# Substitutions in a Nanobody Designed Against Ninein-like

The target was Ninein-like, from Amniota.

Target sequence: MDEAEQDQYEARLKELFDSFDGTGTGSLGREELADLCHVLHLEEVAPALQQTLLRGNLLGRVHFDQFKEALILILSRTLSNEEPFQEPALEDAGQ

Starting nanobody sequence: EVQLVESGGGLVQPGGSLTLSCAASGFVDLLYLDAWYRQAPGKKRELVAGIDVFGNTKYDDSVKGRFTISRDNAKNSVYLQMNSLRAEDTAVYYCARRRLGSRLGSPRVWGQGTLVTVSS

In silico complex, binder last:
């Protein structure tokens, strides 16, 4: 994927990020970040993501570039762990 | 409803090339991983190549240097260029998409598969 296509994807992601920015500051607080994570289906990793981005600072805010870099890391790690797939029926058989 | 449709499979001689395509429809998530898997008769389905929305890729060692995965975001499509094909590459090839939402639990959406046969 070339840089131009990646920039268009980034713009779509930024638009979504900005839609949760209630203060208009270009940043999200803890609750807004949690809401964004919910929409992106990141609920299971959201606590770890919040710890990384906010570092325990309850008053901290997250700018888009920080959020994007965290997503790149998560996706890269997930892709690196992609393995021969267990079919869903096999997972159910694990009772 | 999300659908993935593979195409481009067929019969090819050893040393030949094929390009597989996977078109996604009804799918609007921003964060996902796409992959090609293959399954030969009597074998487990195995990962061939994967790609994320930022362009990072992973390949099974058996296909490195011969296969290339790529994306076209405008067409919501994923491709597998297969070069220097060998008999052991014969399999049904499936594209799969998995939403990034859990470290372990997001189910993959699968296409119907496309058969690649490498034979003299």
């Amino acid at each position: 994927m070339d840089e131009a296509e990646q920039d268009q994807y980034e713009a779509r992601l930024k638009e979504l990020f900005d839609s949760f920015d209630g203060t208009g500051t270009g940043s999200l607080g803890r609750e807004e970040l949690a809401d964004l994570c919910h929409v992106l289906h990141l609920e299971e990793v959201a606590p770890a993501l919040q710890q990384t981005l906010l570092r325990g600072n309850l008053l901290g805010r997250v700018h888009f570039d920080q959020f994007k870099e965290a997503l790149i890391l998560i996706l890269s790690r997930t892709l690196s762990n992609e393995e021969p797939f267990q079919e869903p029926a096999l997972e159910d058989a694990g009772q | 409803e999300v659908q993935l449709v593979e195409s481009g499979g067929g019969l090819v001689q050893p040393g030949g090339s094929l390009t597989l395509s996977c078109a996604a429809s009804g799918f609007v998530d921003l964060l996902y991983l796409d992959a090609w898997y293959r399954q030969a008769p009597g074998k487990k389905r195995e990962l061939v190549a994967g790609i994320d929305v930022f362009g990072n890729t992973k390949y099974d060692d058996s296909v490195k240097g011969r296969f290339t995965i790529s994306r076209d975001n405008a067409k919501n499509s994923v491709y597998l260029q297969m070069n220097s094909l060998r008999a052991e590459d014969t399999a049904v090839y499936y594209c799969a998409r998995r939403r990034l939402g859990s470290r372990l639990g997001s189910p993959r959406v699968w296409g119907q598969g496309t058969l690649v046969t490498v034979s003299s």

All structures and outcomes described here were predicted by a model, and none was measured in an experiment.

## 1. I51->W

In the starting design, which served as the first baseline, CDR2 residue I51 (numbered sequentially along the chain) only grazed target L79. Replacing it with tryptophan was predicted to destabilize the complex strongly. The mutant could not be placed reliably on the target, so the cause was uncertain, although the large indole may have crowded the loop.

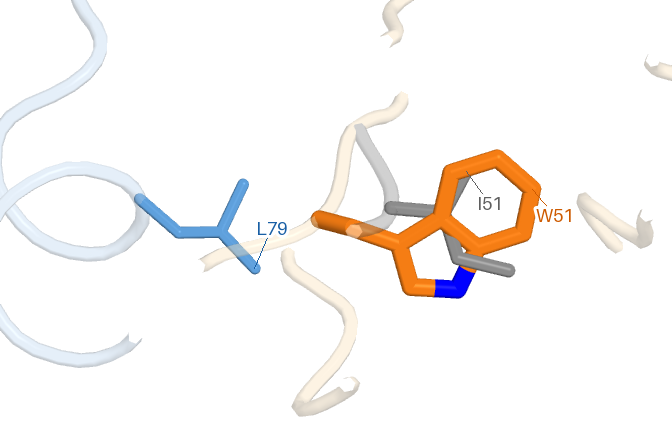
I51->W overlaid on the earlier design's pose near target L79, with the old side chain gray, the new one orange and the target blue. In every panel, a dashed line is a polar contact in that particular model; some don't hold up in repeat predictions, and the text doesn't count them.

## 2. L31->F and G50->D

Two substitutions were combined, L31->F in CDR1 and G50->D in CDR2. Binder L31 had rested against target L40, L42 and L71, while G50 had just brushed target L79. The pair was predicted to destabilize the complex severely. No dependable pose emerged; either the bulkier ring or a charge beside a leucine could have been responsible.

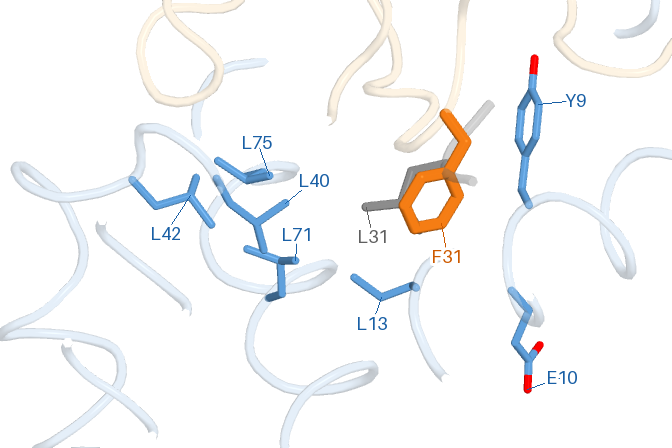
L31->F with target Y9, L13, L40, L42, L71 and L75.

## 3. L33->S

Serine replaced CDR1 residue L33, which had lain against L75, T78 and L79 of a target helix. This mutant was predicted to destabilize the complex. Its contacts were unresolved, but a short, polar serine probably could not cover that largely nonpolar surface.

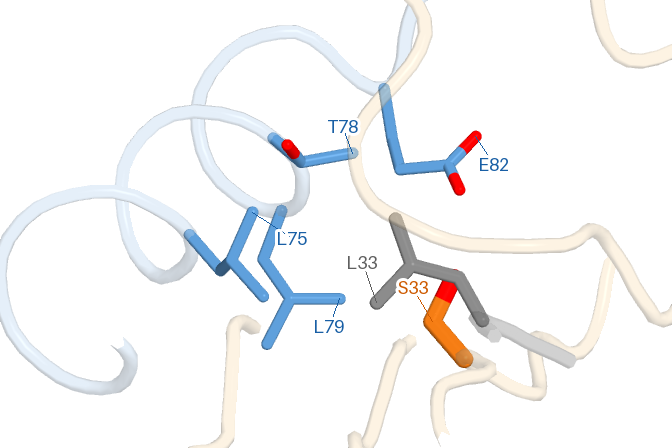
L33->S with target L75, T78, L79 and E82.

## 4. V53->Y

In CDR2, V53 had contacted target Y9. Exchanging it for tyrosine was predicted to destabilize the complex greatly. The nanobody's position became uncertain, perhaps because the aromatic ring needed more room than the site offered.

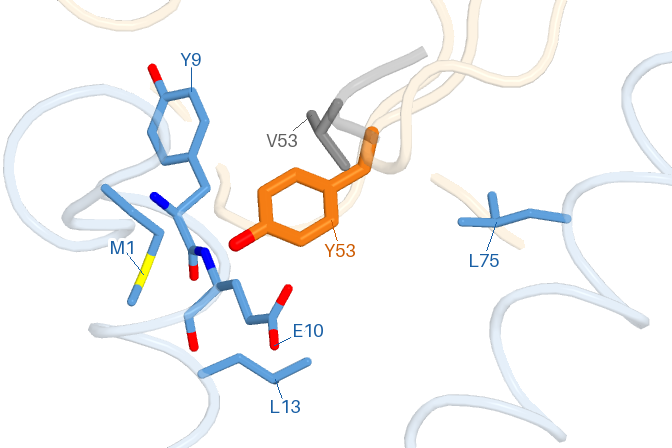
V53->Y with target M1, Y9, E10, L13 and L75.

## 5. D52->N

The substitution D52->N removed the charge from a CDR2 side chain that had touched target L75. A large destabilization of the complex was predicted. No trustworthy contacts were available to explain so large an effect from so small a change in shape.

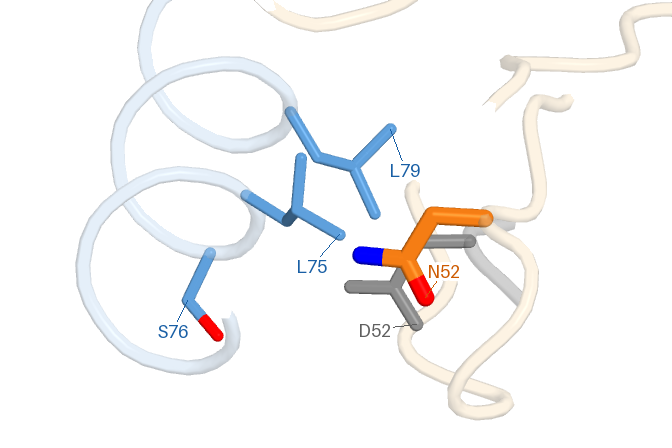
D52->N with target L75, S76 and L79.

## 6. V53->M

Binder V53, the neighbor of target Y9, was changed to methionine. The substitution was predicted to destabilize the complex. With no reliable pose, it could only be inferred that a long, flexible side chain fitted less well than compact valine.

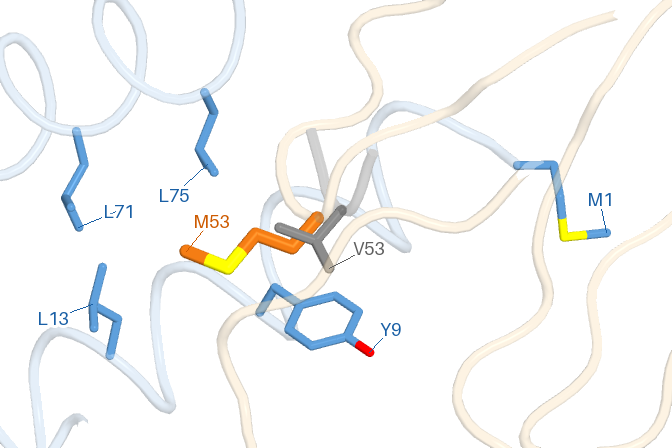
V53->M with target M1, Y9, L13, L71 and L75.

## 7. V53->I

Isoleucine added a single carbon to the same binder valine that had rested on target Y9. This too was predicted to destabilize the complex, and the binding geometry was unclear. All three larger replacements had fared poorly, suggesting that space at position 53 was limited.

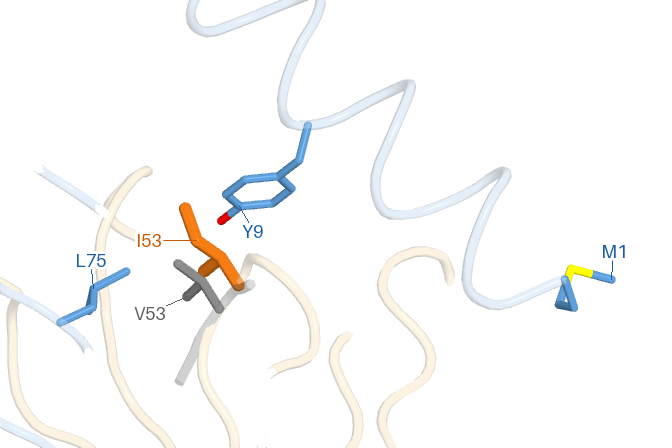
V53->I with target M1, Y9 and L75.

## 8. D52->I and V53->P

The CDR2 substitutions D52->I and V53->P replaced residues that had touched target L75 and Y9, respectively. Together they were predicted to stabilize the complex, and this mutant became the baseline.

Binder I52 lay against target L75 and L79, P53 kept the contact with Y9, and the adjacent binder F54 additionally reached target L13 and K68. Isoleucine probably suited the leucines better than a carboxylate had, while proline may have shaped the loop to seat F54 more fully. Neither substitution was tested alone, so the gain belonged to the pair.

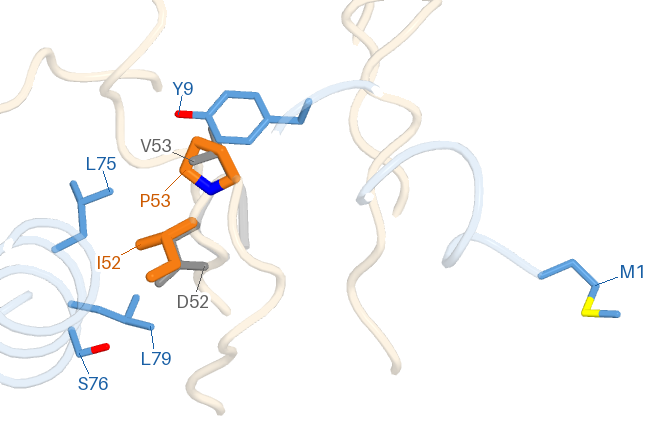
D52->I and V53->P with target M1, Y9, L75, S76 and L79.

## 9. F54->E and G105->Q

This mutant combined F54->E in CDR2 with G105->Q in CDR3. Binder F54 had nestled among target Y9, L13, K68, L71, I72 and L75, whereas G105 had no consistent partner. The changes were predicted to destabilize the complex.

Binder E54 retained only target I72, and Q105 stayed unengaged. Loss of the aromatic packing was the likeliest cause, and a new hydrogen bond from binder N56 to target S76 apparently did not compensate.

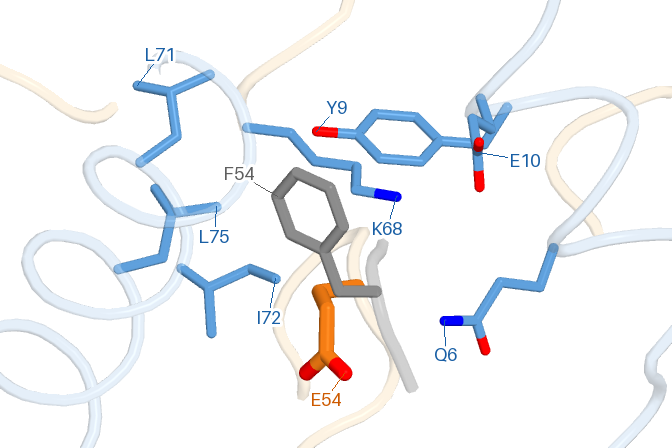
F54->E with target Y9, K68, L71, I72 and L75.

## 10. L31->V and R99->S

Both L31->V and R99->S shortened a binder side chain. L31 had contacted target L40, L42 and L71, and R99, in CDR3, had leaned on target H41. Predicted to stabilize the complex, the two substitutions entered the baseline.

Binder V31 touched target L42, L71 and L75, while S99 made no lasting contact. Valine may have fitted more easily among the leucines, although removing the arginine could also have helped.

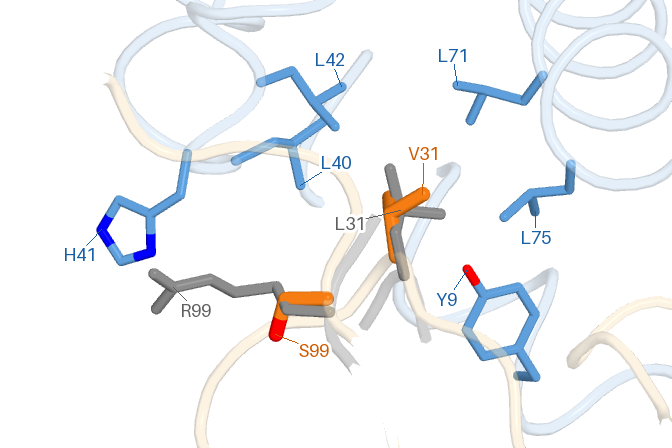
L31->V and R99->S with target L40, H41, L42, L71 and L75.

## 11. D29->A and R108->H

The substitutions D29->A in CDR1 and R108->H in CDR3 replaced two charged residues. D29 had formed a hydrogen bond with target H41, and R108 a salt bridge with target E82. Predicted stability was essentially unchanged, and the baseline was retained.

Binder A29 lost touch with the target, but H108 hydrogen-bonded to E82. Binder N73 also gained a hydrogen bond to the backbone of target E5, while binder D72 came near that glutamate's like charge. These gains and losses may have cancelled.

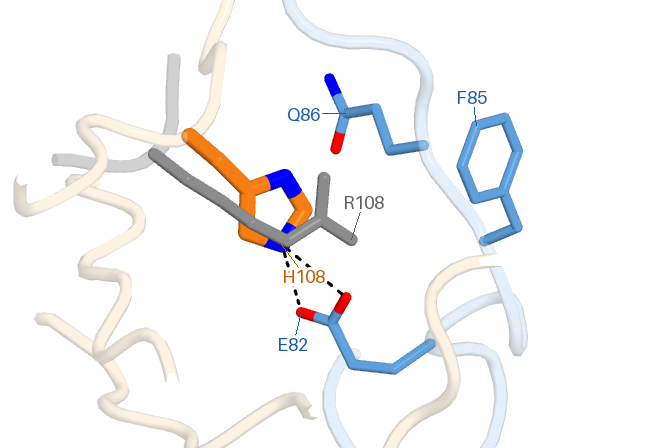
R108->H with target E82, F85 and Q86.

## 12. V31->Y and P53->E

Tyrosine replaced binder V31, which had contacted target L42, L71 and L75, and glutamate replaced binder P53, which had met target Y9. The combination was predicted to destabilize the complex sharply. No credible arrangement was obtained, and the effects could not be separated, but the result was consistent with a preference for compact residues at both sites.

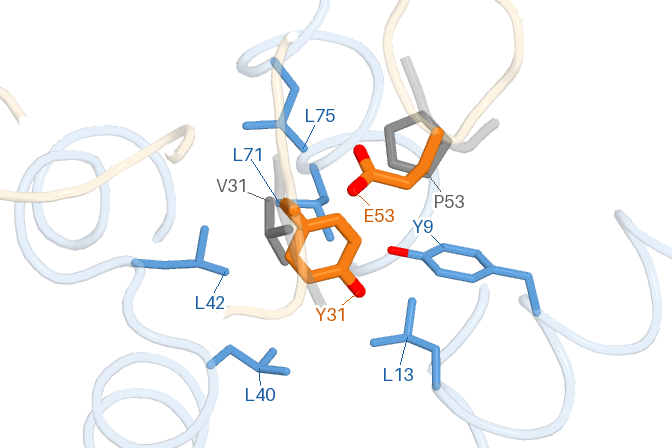
V31->Y and P53->E with target Y9, L42, L71 and L75.

## 13. P107->N

CDR3 residue P107 had made no persistent contact with the target. Its replacement by asparagine was predicted to stabilize the complex and was carried into the baseline.

N107 itself only skimmed target E44. However, binder R98 gained a salt bridge to E44, and binder L100 formed a main-chain hydrogen bond with target E43. Meanwhile, binder V31 parted from target L71, and binder K58 lost its hydrogen bond to the backbone of target S80. Removing the rigid proline probably acted indirectly, letting CDR3 settle along the target's acidic loop.

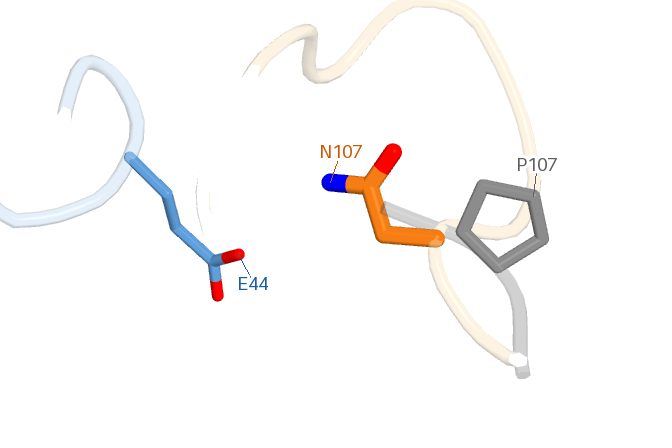
P107->N with target E44.

## 14. D29->M and L30->K

Adjacent CDR1 residues were altered by D29->M and L30->K. D29 had touched and hydrogen-bonded to target H41. L30 had contacted target Y9, L13 and L40, with a backbone hydrogen bond to Y9. The double mutant was predicted to destabilize the complex.

Binder M29 lay against target Y9, R12 and L13, while K30 kept the backbone bond but turned to target H41. Despite a few gains elsewhere, CDR3 lost the R98 salt bridge and the main-chain bonds from L100 to target E43 and E44. Lysine may have been excluded from the nonpolar patch, shifting both loops, although methionine's share was unknown.

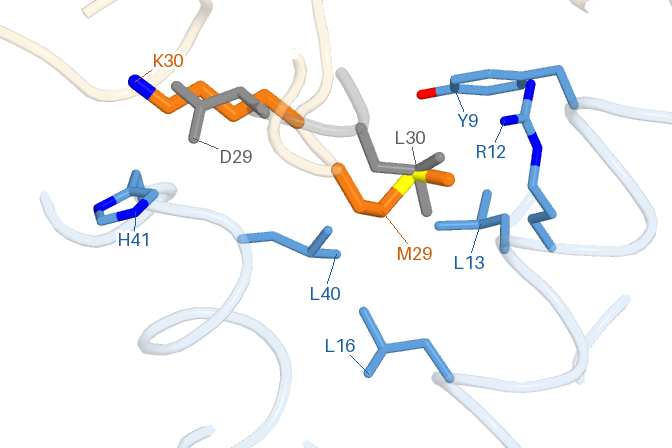
D29->M and L30->K with target Y9, R12, L13, L40 and H41.

## 15. L100->W and N107->Y

Here CDR3 received L100->W and N107->Y. Binder L100 had rested on target L42 and E44 and paired its backbone with E43 and E44; N107 had lightly touched E44. The two rings were predicted to destabilize the complex.

Binder W100 contacted target V45, L75 and T78 without the backbone pairing, and Y107 found no regular partner. The salt bridge from binder R98 disappeared, as did the contact between binder L33 and target L75. One or both rings may have drawn CDR3 away from the acidic loop.

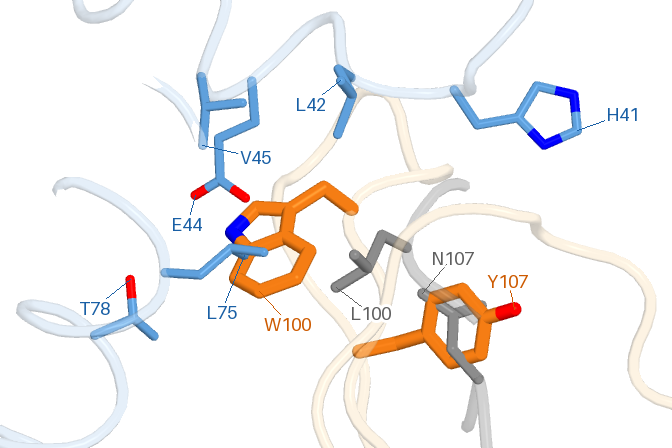
L100->W and N107->Y with target L42, E44, V45, L75 and T78.

## 16. D29->Y

Binder D29, which had lain against target H41 and hydrogen-bonded to it, became tyrosine. The prediction was a destabilized complex.

Y29 still touched H41 but lacked the hydrogen bond, and binder R98 and L100 lost their polar links to the target's acidic loop. Since alanine had been tolerated here in mutant 11, albeit with a second substitution and an earlier baseline, disturbance of CDR3 by the added bulk seemed a likelier cause than the missing bond alone.

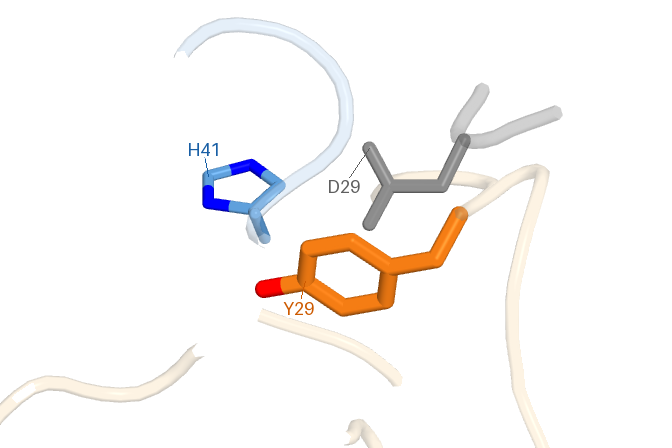
D29->Y with target H41.

## 17. L33->I

The substitution L33->I changed the branching of a binder side chain that had contacted target L75, T78 and L79. It was predicted neither to stabilize nor to destabilize the complex appreciably, and was not kept. I33 retained L75 and T78, and binder framework residue K44 reached target P84. Compared with serine, isoleucine apparently preserved enough nonpolar contact.

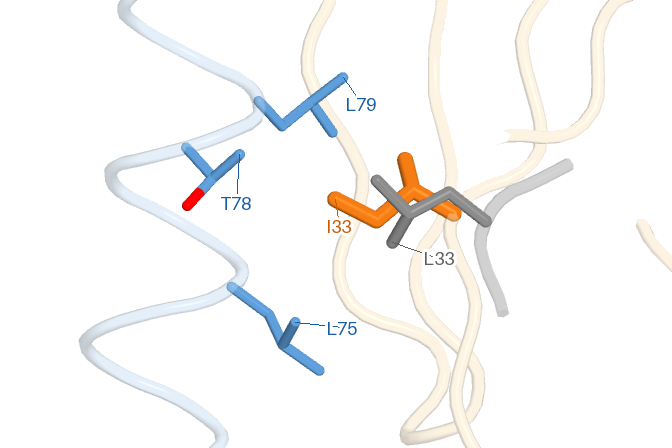
L33->I with target L75, T78 and L79.

## 18. G101->N

Asparagine replaced CDR3 residue G101, whose backbone had hydrogen-bonded to those of target H41 and E44. The complex was predicted to be about as stable as before, so the baseline stood. N101 kept the bond to H41 and added packing there, while binder L100 reached target V45. These contacts may have offset the lost bond to E44.

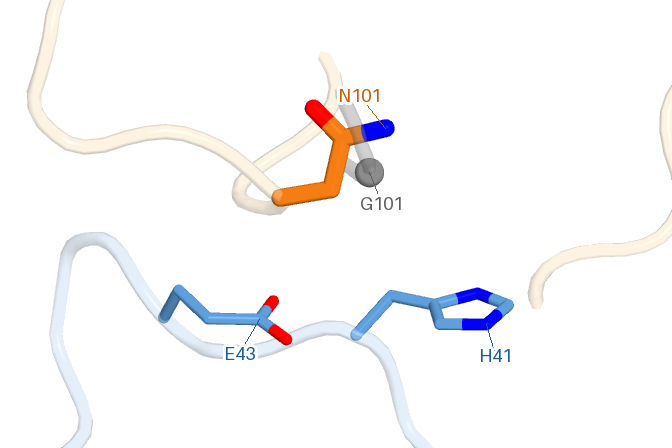
G101->N with target H41 and E43.

## The resulting design and the target's preferences

The best design was mutant 13, which carried L31->V, D52->I, V53->P, R99->S and P107->N. Together these substitutions were predicted to stabilize the complex greatly relative to the start, although the modelled interface was only moderately certain.

Final nanobody sequence: EVQLVESGGGLVQPGGSLTLSCAASGFVDLVYLDAWYRQAPGKKRELVAGIIPFGNTKYDDSVKGRFTISRDNAKNSVYLQMNSLRAEDTAVYYCARRSLGSRLGSNRVWGQGTLVTVSS

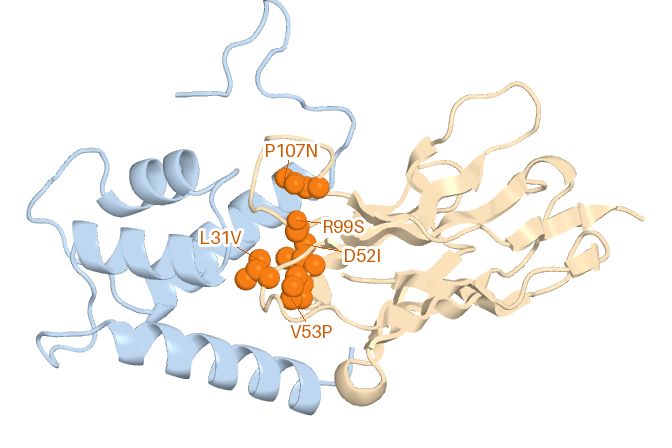
The whole final complex, with the target pale blue, the binder pale orange and side chains that differ from the start as orange spheres.

The predictions favored nonpolar binder side chains against the target's helices. An aromatic F54 made the broadest contact, spanning target Y9, L13, L71, I72 and L75. Binder L30 covered target Y9, L13 and L40, and either leucine or isoleucine served at position 33, beside target L75 and T78. Isoleucine at binder position 52 was favored together with proline at 53, as was valine at 31 together with serine at 99.

Along the target loop from H41 to E44, the predictions favored polar contacts: a salt bridge from binder R98 and backbone pairing through binder L100 and G101, apparently helped by asparagine in place of proline at 107.

The predictions argued against larger residues at binder position 53, tryptophan at 51, asparagine at 52, serine at 33 and tyrosine at 29. On the weaker evidence of double mutants, they also disfavored aromatic rings at 31 and 100, and charged side chains at 30 and 54, where the binder met the target's nonpolar surface.